Biochemist: The target is a HIT family protein from Hyphomicrobiales.

Target sequence: MQLTDAYDPQNIFARILRDEMPSIRVYEDEMTLAFMDIMPQTPGHVLVIPRAASTNFLTISPEDAAAVMSTAHKLAPAVQHAMQAPGFMVAQLNGSAAGQTVPHYHMHIIPRHEGLEMLGHGTQMADMDELAEIAKRIRAALT

Starting antibody Fv, with heavy (H:) and light (L:) chains each numbered sequentially: VH: EVQLVESGGGLVQPGGSLRLSCAASGFNVSYDLIHWVRQAPGKGLEWVGLILPALGLSIYDPKFQDRATISADNSKNTAYLQMNSLRAEDTAVYYCAREYKMNMDYWGQGTLVTVSS VL: DIQMTQSPSSLSASVGDRVTITCRASRDIENYLNWYQQKPGKAPKVLIYYTNKLAEGVPSRFSGSGSGTDYTLTISSLQPEDFATYYCLQNYLMKFTFGQGTKVEIK

Predicted complex (target, then binder):
Amino acid sequence: MQLTDAYDPQNIFARILRDEMPSIRVYEDEMTLAFMDIMPQTPGHVLVIPRAASTNFLTISPEDAAAVMSTAHKLAPAVQHAMQAPGFMVAQLNGSAAGQTVPHYHMHIIPRHEGLEMLGHGTQMADMDELAEIAKRIRAALT
Amino acid sequence: EVQLVESGGGLVQPGGSLRLSCAASGFNVSYDLIHWVRQAPGKGLEWVGLILPALGLSIYDPKFQDRATISADNSKNTAYLQMNSLRAEDTAVYYCAREYKMNMDYWGQGTLVTVSS
Amino acid sequence: DIQMTQSPSSLSASVGDRVTITCRASRDIENYLNWYQQKPGKAPKVLIYYTNKLAEGVPSRFSGSGSGTDYTLTISSLQPEDFATYYCLQNYLMKFTFGQGTKVEIK
């Protein structure tokens, strides 16, 4: 995918937003949605997306980008606590050259532990029962 | 018009392998879940697995995890089920189905696989 | 994993009867439960998804209800074309399990 590609409304995240695909949600508000990555780089990997149709960082409005960052800032402590992680990444990837695989703007929150390597995107599906349990812990940590 | 057509069924010996095709038309296989479901003669429906080509994601019932492979060729708009180490109990009609909005809304007519010596 | 127990395995009914079929899951499936109809020699056809949502083109005499582990398909007034086998399917957490089926036969 190229940085100049038109938004594709059939992408998986757009379908999640329309309730056409299942997701394990951990937070949502008027402008954003956060859910568990089912092919996580590490356990507890969360995605934060705008509800607005934006392909990448070049096309997202400043207001929507700020909302995504605000949601990520709120979620990071909850993810850290749920995973007892000594560190975490907050990252975004723009264009396939940088590793973007879904053409809907998204921010990653990736827990990190010493000695654990990150898995590549799409290499291993999570155990869905474990993922649901992690999501419960994240949601509990937000309240 | 959405259609799914299964093919590749037939007679195989125990221990053999088979590759089934699910040719889709009227929609893009890359963006939908494609399921494989089978039905032994006189028996109920049994879920085998699925593919979501856009994510490179294949999921299997644990019963088939070690001998089934589901793949897709987006240029042919076709999904595939490869089954190895076939047994008599694998005799069934095999269906493919599209999942859209969390239900299997379109099904093929099925292809019969018979495992017999 | 998630087991589905469907009952009854068969029933006999007359045109105009109210028919009730139940499915019980081995754990809470959070309403991720679909219903399918299958006639002899045909592929299944979806009737109900997400417990109570009617699929496109399905007559309103079909309805679904339930929560947690217990789910029900109801046919309010059985028609001649409703004599078929019915299956529930749970689709919770990207896991998929059919019930054993319920054959509805003419009395």

Structural biologist: The structures and the direction of each binding change are computed, with no measurement to confirm them.

Biochemist: What comes of changing H:asparagine 28 to threonine, H:aspartate 32 to glutamate and H:tyrosine 100 to phenylalanine?

Structural biologist: Predicted binding is about the same, so the starting design remains the parent, the best design so far. In CDR-H1, position 28 has no steady target contact either way, and the longer H:Glu32 keeps the salt bridge to the target's Arg15. In CDR-H3, the ring at 100 trades packing against Arg15 for packing against the target's Glu20. Conserving the charge and the ring probably keeps the effect small.

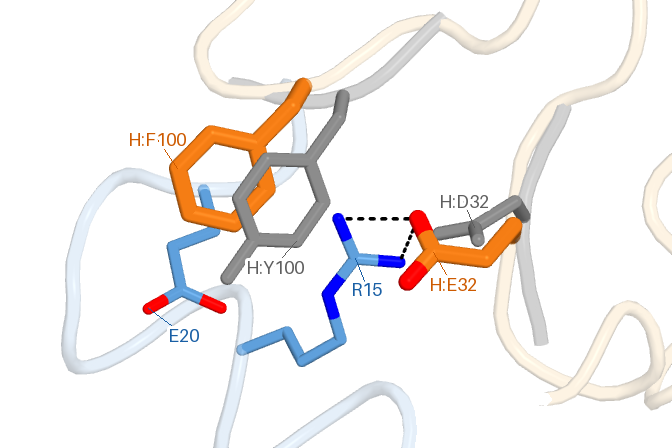
H:tyrosine 100 to phenylalanine and H:aspartate 32 to glutamate near target Arg15 and Glu20, with old side chains gray, new ones orange and target residues blue. Here and below, any dashes link polar atoms that lie close in one sampled model; a bond that most other predictions lack is treated as absent in the text.

Biochemist: In CDR-L3, what about L:leucine 93 to valine with L:lysine 95 to tyrosine?

Structural biologist: That variant is a far poorer predicted binder. In the parent, L:Leu93 rests against the target's Ile24, Met128 and Ala132, while L:Lys95 forms a salt bridge with its Asp129. Valine has less reach and tyrosine lacks the positive charge, so either could matter, but the variant has no reliable pose to inspect.

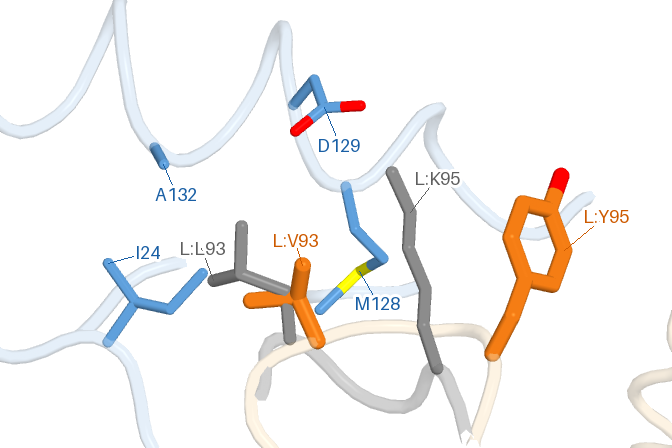
L:leucine 93 to valine and L:lysine 95 to tyrosine, overlaid on the parent's pose near target Ile24, Met128, Asp129 and Ala132.

Biochemist: And H:alanine 54 to valine with L:leucine 93 to methionine?

Structural biologist: Predicted binding falls sharply, and the antibody cannot be placed with confidence. H:Ala54, in CDR-H2, only grazes the target's Ile12. Valine might crowd that loop, or flexible methionine might fit the hydrophobic patch less well than branched leucine.

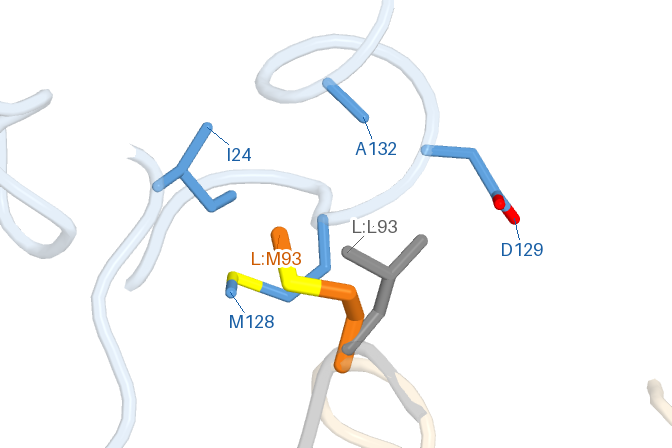
L:leucine 93 to methionine, superimposed on the parent's pose beside target Ile24, Met128, Asp129 and Ala132.

Biochemist: How about H:alanine 54 to isoleucine, H:isoleucine 59 to tyrosine and H:lysine 101 to arginine?

Structural biologist: Together they make a much poorer predicted binder. The parent's H:Ile59 lies against target Met125, and H:Lys101 against target Glu20. All three replacements add bulk, which may be hard to accommodate, though without a trustworthy pose that is a guess.

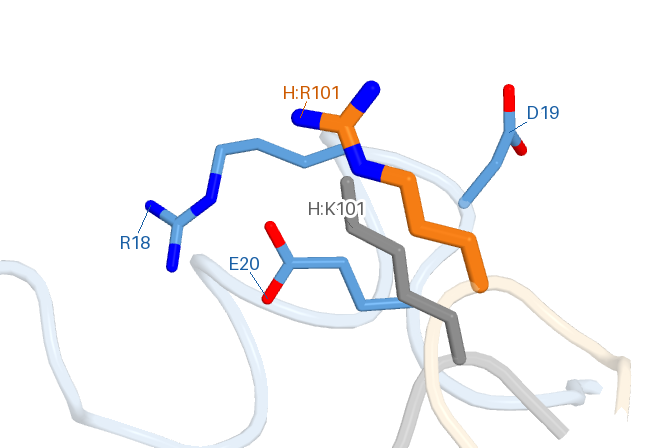
H:lysine 101 to arginine beside target Arg18, Asp19 and Glu20.

Biochemist: What happens with H:alanine 54 to arginine and L:leucine 93 to proline?

Structural biologist: This is also a far poorer predicted binder, with no dependable pose. Arginine brings bulk and charge near the target's hydrophobic Ile12, while proline removes leucine's reach and constrains the CDR-L3 backbone. Neither position has changed alone, so I cannot divide the blame.

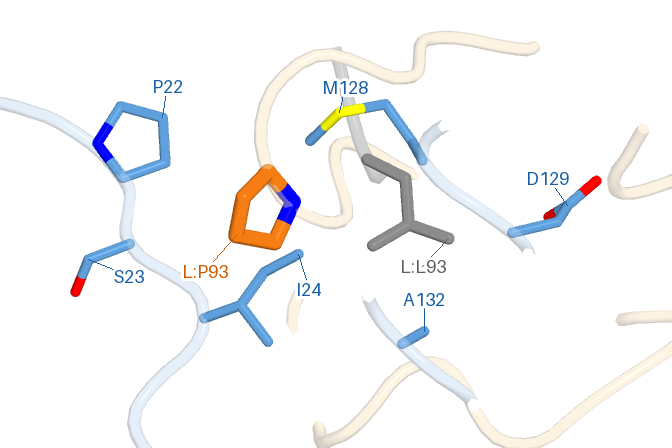
L:leucine 93 to proline near target Pro22, Ser23, Ile24, Met128, Asp129 and Ala132.

Biochemist: What about H:methionine 102 to histidine with L:asparagine 31 to glycine?

Structural biologist: The pair gives a better predicted binder and becomes the parent. H:Met102, in CDR-H3, packs against the target's Met21 and Pro22. Histidine keeps the Met21 contact and hydrogen-bonds to both the side chain and backbone of target Asp19. A polar ring plausibly suits this acidic loop. Position 31 in CDR-L1 has no lasting contact before or after, but an indirect contribution remains possible.

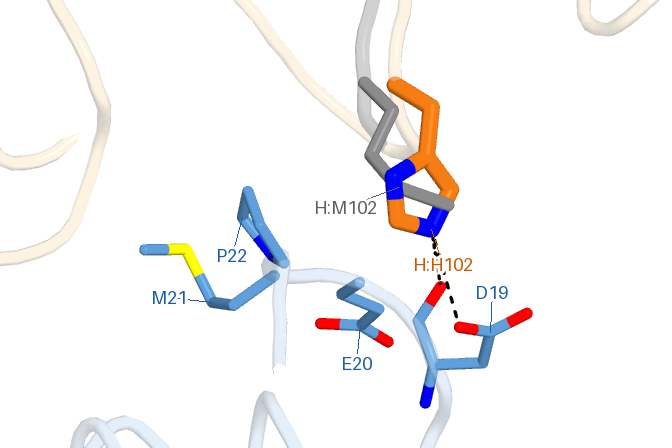
H:methionine 102 to histidine beside target Asp19, Glu20, Met21 and Pro22.

Biochemist: On that parent, what do H:tyrosine 100 to phenylalanine, H:methionine 104 to phenylalanine and L:asparagine 52 to aspartate do?

Structural biologist: They yield a better predicted binder, and all three carry forward. In this parent, H:Tyr100 touches target Arg15 and Glu20 and hydrogen-bonds to the latter. Phenylalanine retains only the Glu20 packing, so the hydroxyl seems dispensable. The other two positions, in CDR-H3 and CDR-L2, stay clear of the target.

Elsewhere, H:Tyr31 shifts its packing from target Asn11 to Arg15, H:His102 settles against Asp19, and L:Met94 leaves target Met125. These changes do not clearly explain the gain.

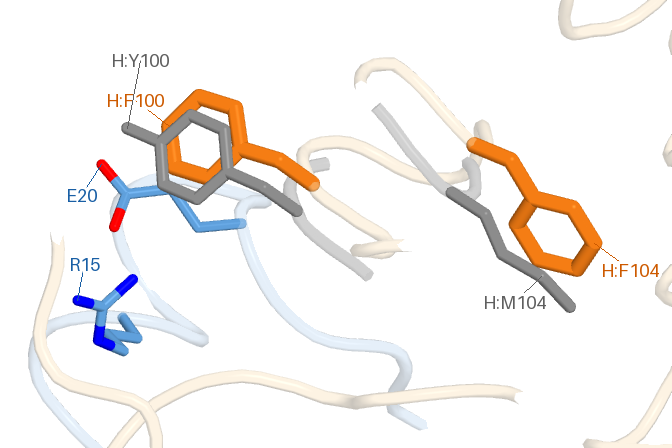
H:tyrosine 100 to phenylalanine and H:methionine 104 to phenylalanine, with target Arg15 and Glu20.

Biochemist: How does H:valine 29 to isoleucine fare with L:lysine 95 to glutamine?

Structural biologist: It is a poorer predicted binder, so the parent stays. Position 29 in CDR-H1 never engages the target steadily. Neutral L:Gln95 merely brushes target Asp129, where lysine makes a salt bridge. That lost charge pair is the likely cost, although heavy-chain contacts shift too.

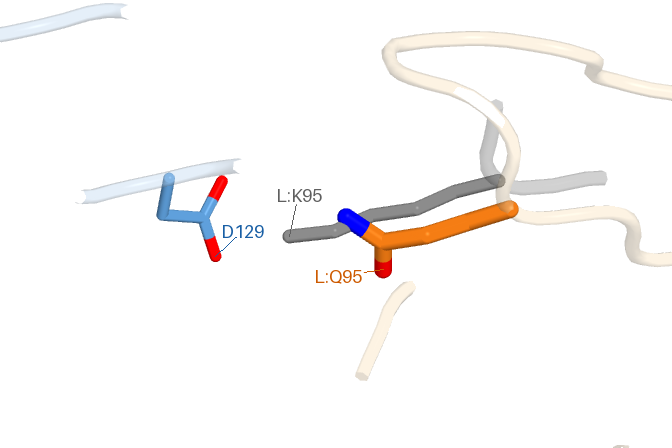
L:lysine 95 to glutamine beside target Asp129.

Biochemist: And H:tyrosine 31 to asparagine, H:histidine 102 to alanine and L:lysine 95 to leucine?

Structural biologist: The result is a much poorer predicted binder. H:Asn31 keeps the backbone hydrogen bond to target Arg15 and adds a bond to the backbone of Gln10, but loses the ring's packing against both. H:Ala102 cannot hydrogen-bond to target Asp19 as histidine does, and L:Leu95 loses target Asp129. Losses at three separate sites probably add up.

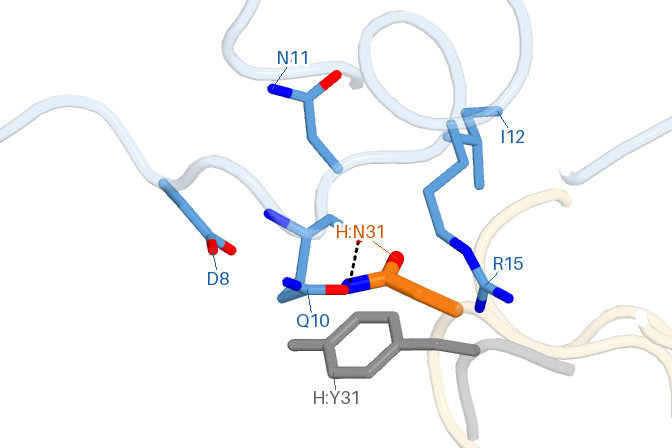
H:tyrosine 31 to asparagine near target Asp8, Gln10, Asn11, Ile12 and Arg15.

Biochemist: What follows from H:leucine 57 to phenylalanine, L:arginine 27 to tyrosine and L:leucine 93 to phenylalanine?

Structural biologist: Predicted binding is far weaker, and no convincing pose emerges. In the parent, H:Leu57 of CDR-H2 meets target Met125, and L:Leu93 meets target Met128, Asp129 and Ala132. Rigid rings may fit these surfaces badly. Tyrosine also cannot replace the salt bridge from L:Arg27, in CDR-L1, to Asp129.

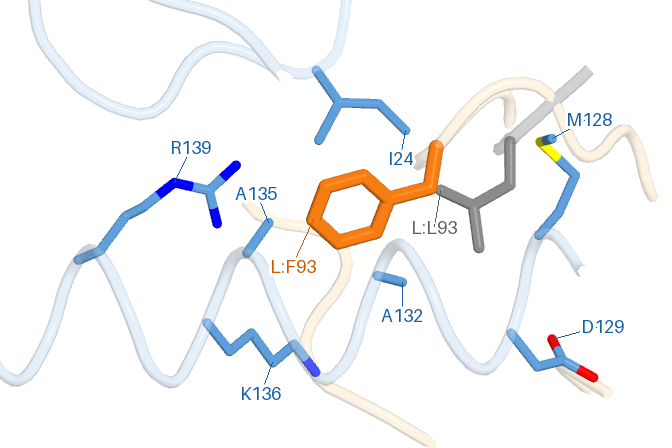
L:leucine 93 to phenylalanine near target Ile24, Met128, Asp129, Ala132, Ala135, Lys136 and Arg139.

Biochemist: Suppose we combine H:asparagine 28 to threonine with L:lysine 95 to glutamine?

Structural biologist: That makes a poorer predicted binder. Position 28 remains off the target, while glutamine again gives up the salt bridge to target Asp129. H:Tyr31 also slips from target Arg15 toward Asn11 and Ile12. Two setbacks with L:Gln95, each alongside a different noncontacting replacement, strengthen the inference that the charge matters.

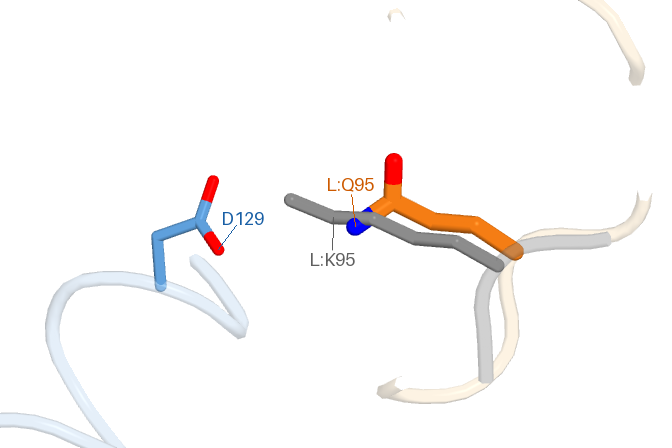
L:lysine 95 to glutamine, shown with target Asp129.

Biochemist: What about H:serine 30 to phenylalanine, H:serine 58 to threonine and L:phenylalanine 96 to tyrosine?

Structural biologist: This variant is a better predicted binder and takes over as parent. Neither heavy-chain position contacts the target steadily, before or after, and L:Tyr96 in CDR-L3 gains only a glancing contact with target Pro22. However, H:Tyr31 gains a hydrogen bond to target Asp8 and packs against Asn11 in place of Arg15, while H:Lys101 forms a backbone-to-backbone hydrogen bond with target Glu20. The benefit may come from how the loops sit, though some of these shifts also appear in poorer variants.

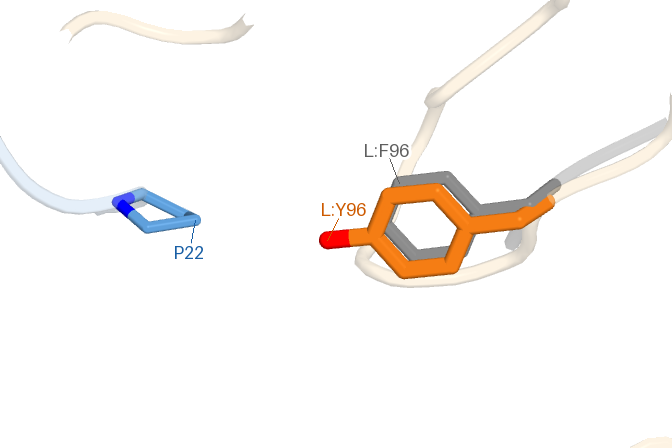
L:phenylalanine 96 to tyrosine beside target Pro22.

Biochemist: And H:tyrosine 31 to histidine with L:tyrosine 96 to isoleucine?

Structural biologist: We get a poorer predicted binder. H:His31 packs against target Gln10, bonds to its backbone and keeps the backbone bond to Arg15, but loses Asp8 and Asn11, perhaps because it is shorter. L:Ile96 gives up the faint Pro22 contact, and H:Leu52 comes away from target Ile12. Either replacement could contribute.

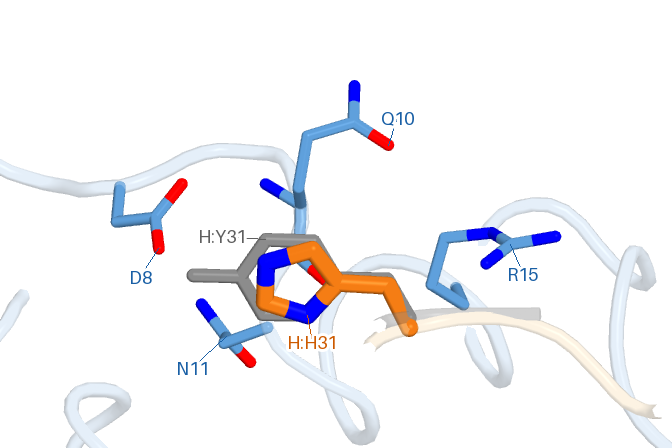
H:tyrosine 31 to histidine near target Asp8, Gln10, Asn11 and Arg15.

Biochemist: How do H:isoleucine 59 to proline and H:histidine 102 to arginine turn out?

Structural biologist: The variant is a poorer predicted binder than its parent. Proline still touches target Met125, though it may strain CDR-H2. H:Arg102 lies against target Pro22 and loses histidine's hydrogen bonds to Asp19. A positive charge alone appears insufficient there, and histidine's geometry may be what counts.

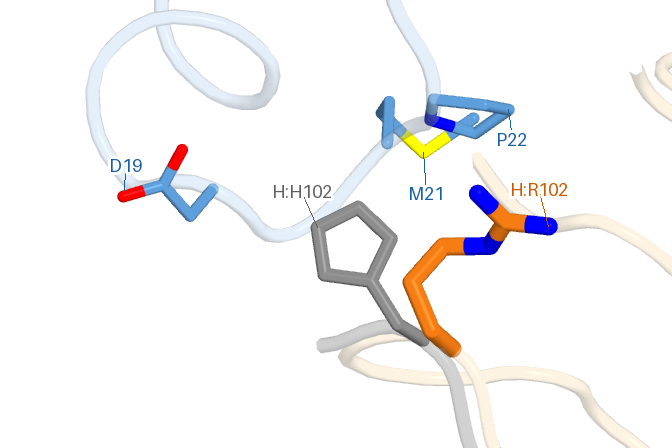
H:histidine 102 to arginine near target Asp19, Met21 and Pro22.

Biochemist: Which design is best overall?

Structural biologist: The last parent, a far better predicted binder than the start, with a confidently modelled interface. It carries H:Phe30, H:Thr58, H:Phe100, H:His102, H:Phe104, L:Gly31, L:Asp52 and L:Tyr96.

Its sequence: VH: EVQLVESGGGLVQPGGSLRLSCAASGFNVFYDLIHWVRQAPGKGLEWVGLILPALGLTIYDPKFQDRATISADNSKNTAYLQMNSLRAEDTAVYYCAREFKHNFDYWGQGTLVTVSS VL: DIQMTQSPSSLSASVGDRVTITCRASRDIEGYLNWYQQKPGKAPKVLIYYTDKLAEGVPSRFSGSGSGTDYTLTISSLQPEDFATYYCLQNYLMKYTFGQGTKVEIK

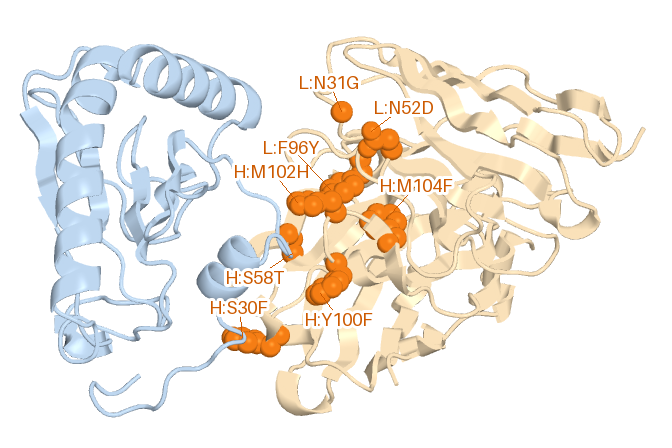
The final complex, with the target pale blue, the binder pale orange and side chains that differ from the start as orange spheres.

Biochemist: So what does this target want from a binder?

Structural biologist: The predictions favor matched polar contacts: H:Tyr31 reaching target Asp8, Gln10 and Asn11, an acid at H:32 for target Arg15, H:His102 for target Asp19, and positive L:Arg27 and L:Lys95 for target Asp129. H:Phe100 and H:Lys101 lie against target Glu20.

Aliphatic side chains cover the target's hydrophobic surfaces, with H:Leu33, H:Leu52 and H:Leu55 around Ile12 and Met21, H:Leu57 and H:Ile59 on Met125, and L:Leu93 on Met128 and Ala132.

The predictions argue against enlarging H:Ala54, replacing L:Leu93 or H:His102, shrinking H:Tyr31 and neutralizing L:Lys95. Every variant combines replacements, so each of these preferences is an inference.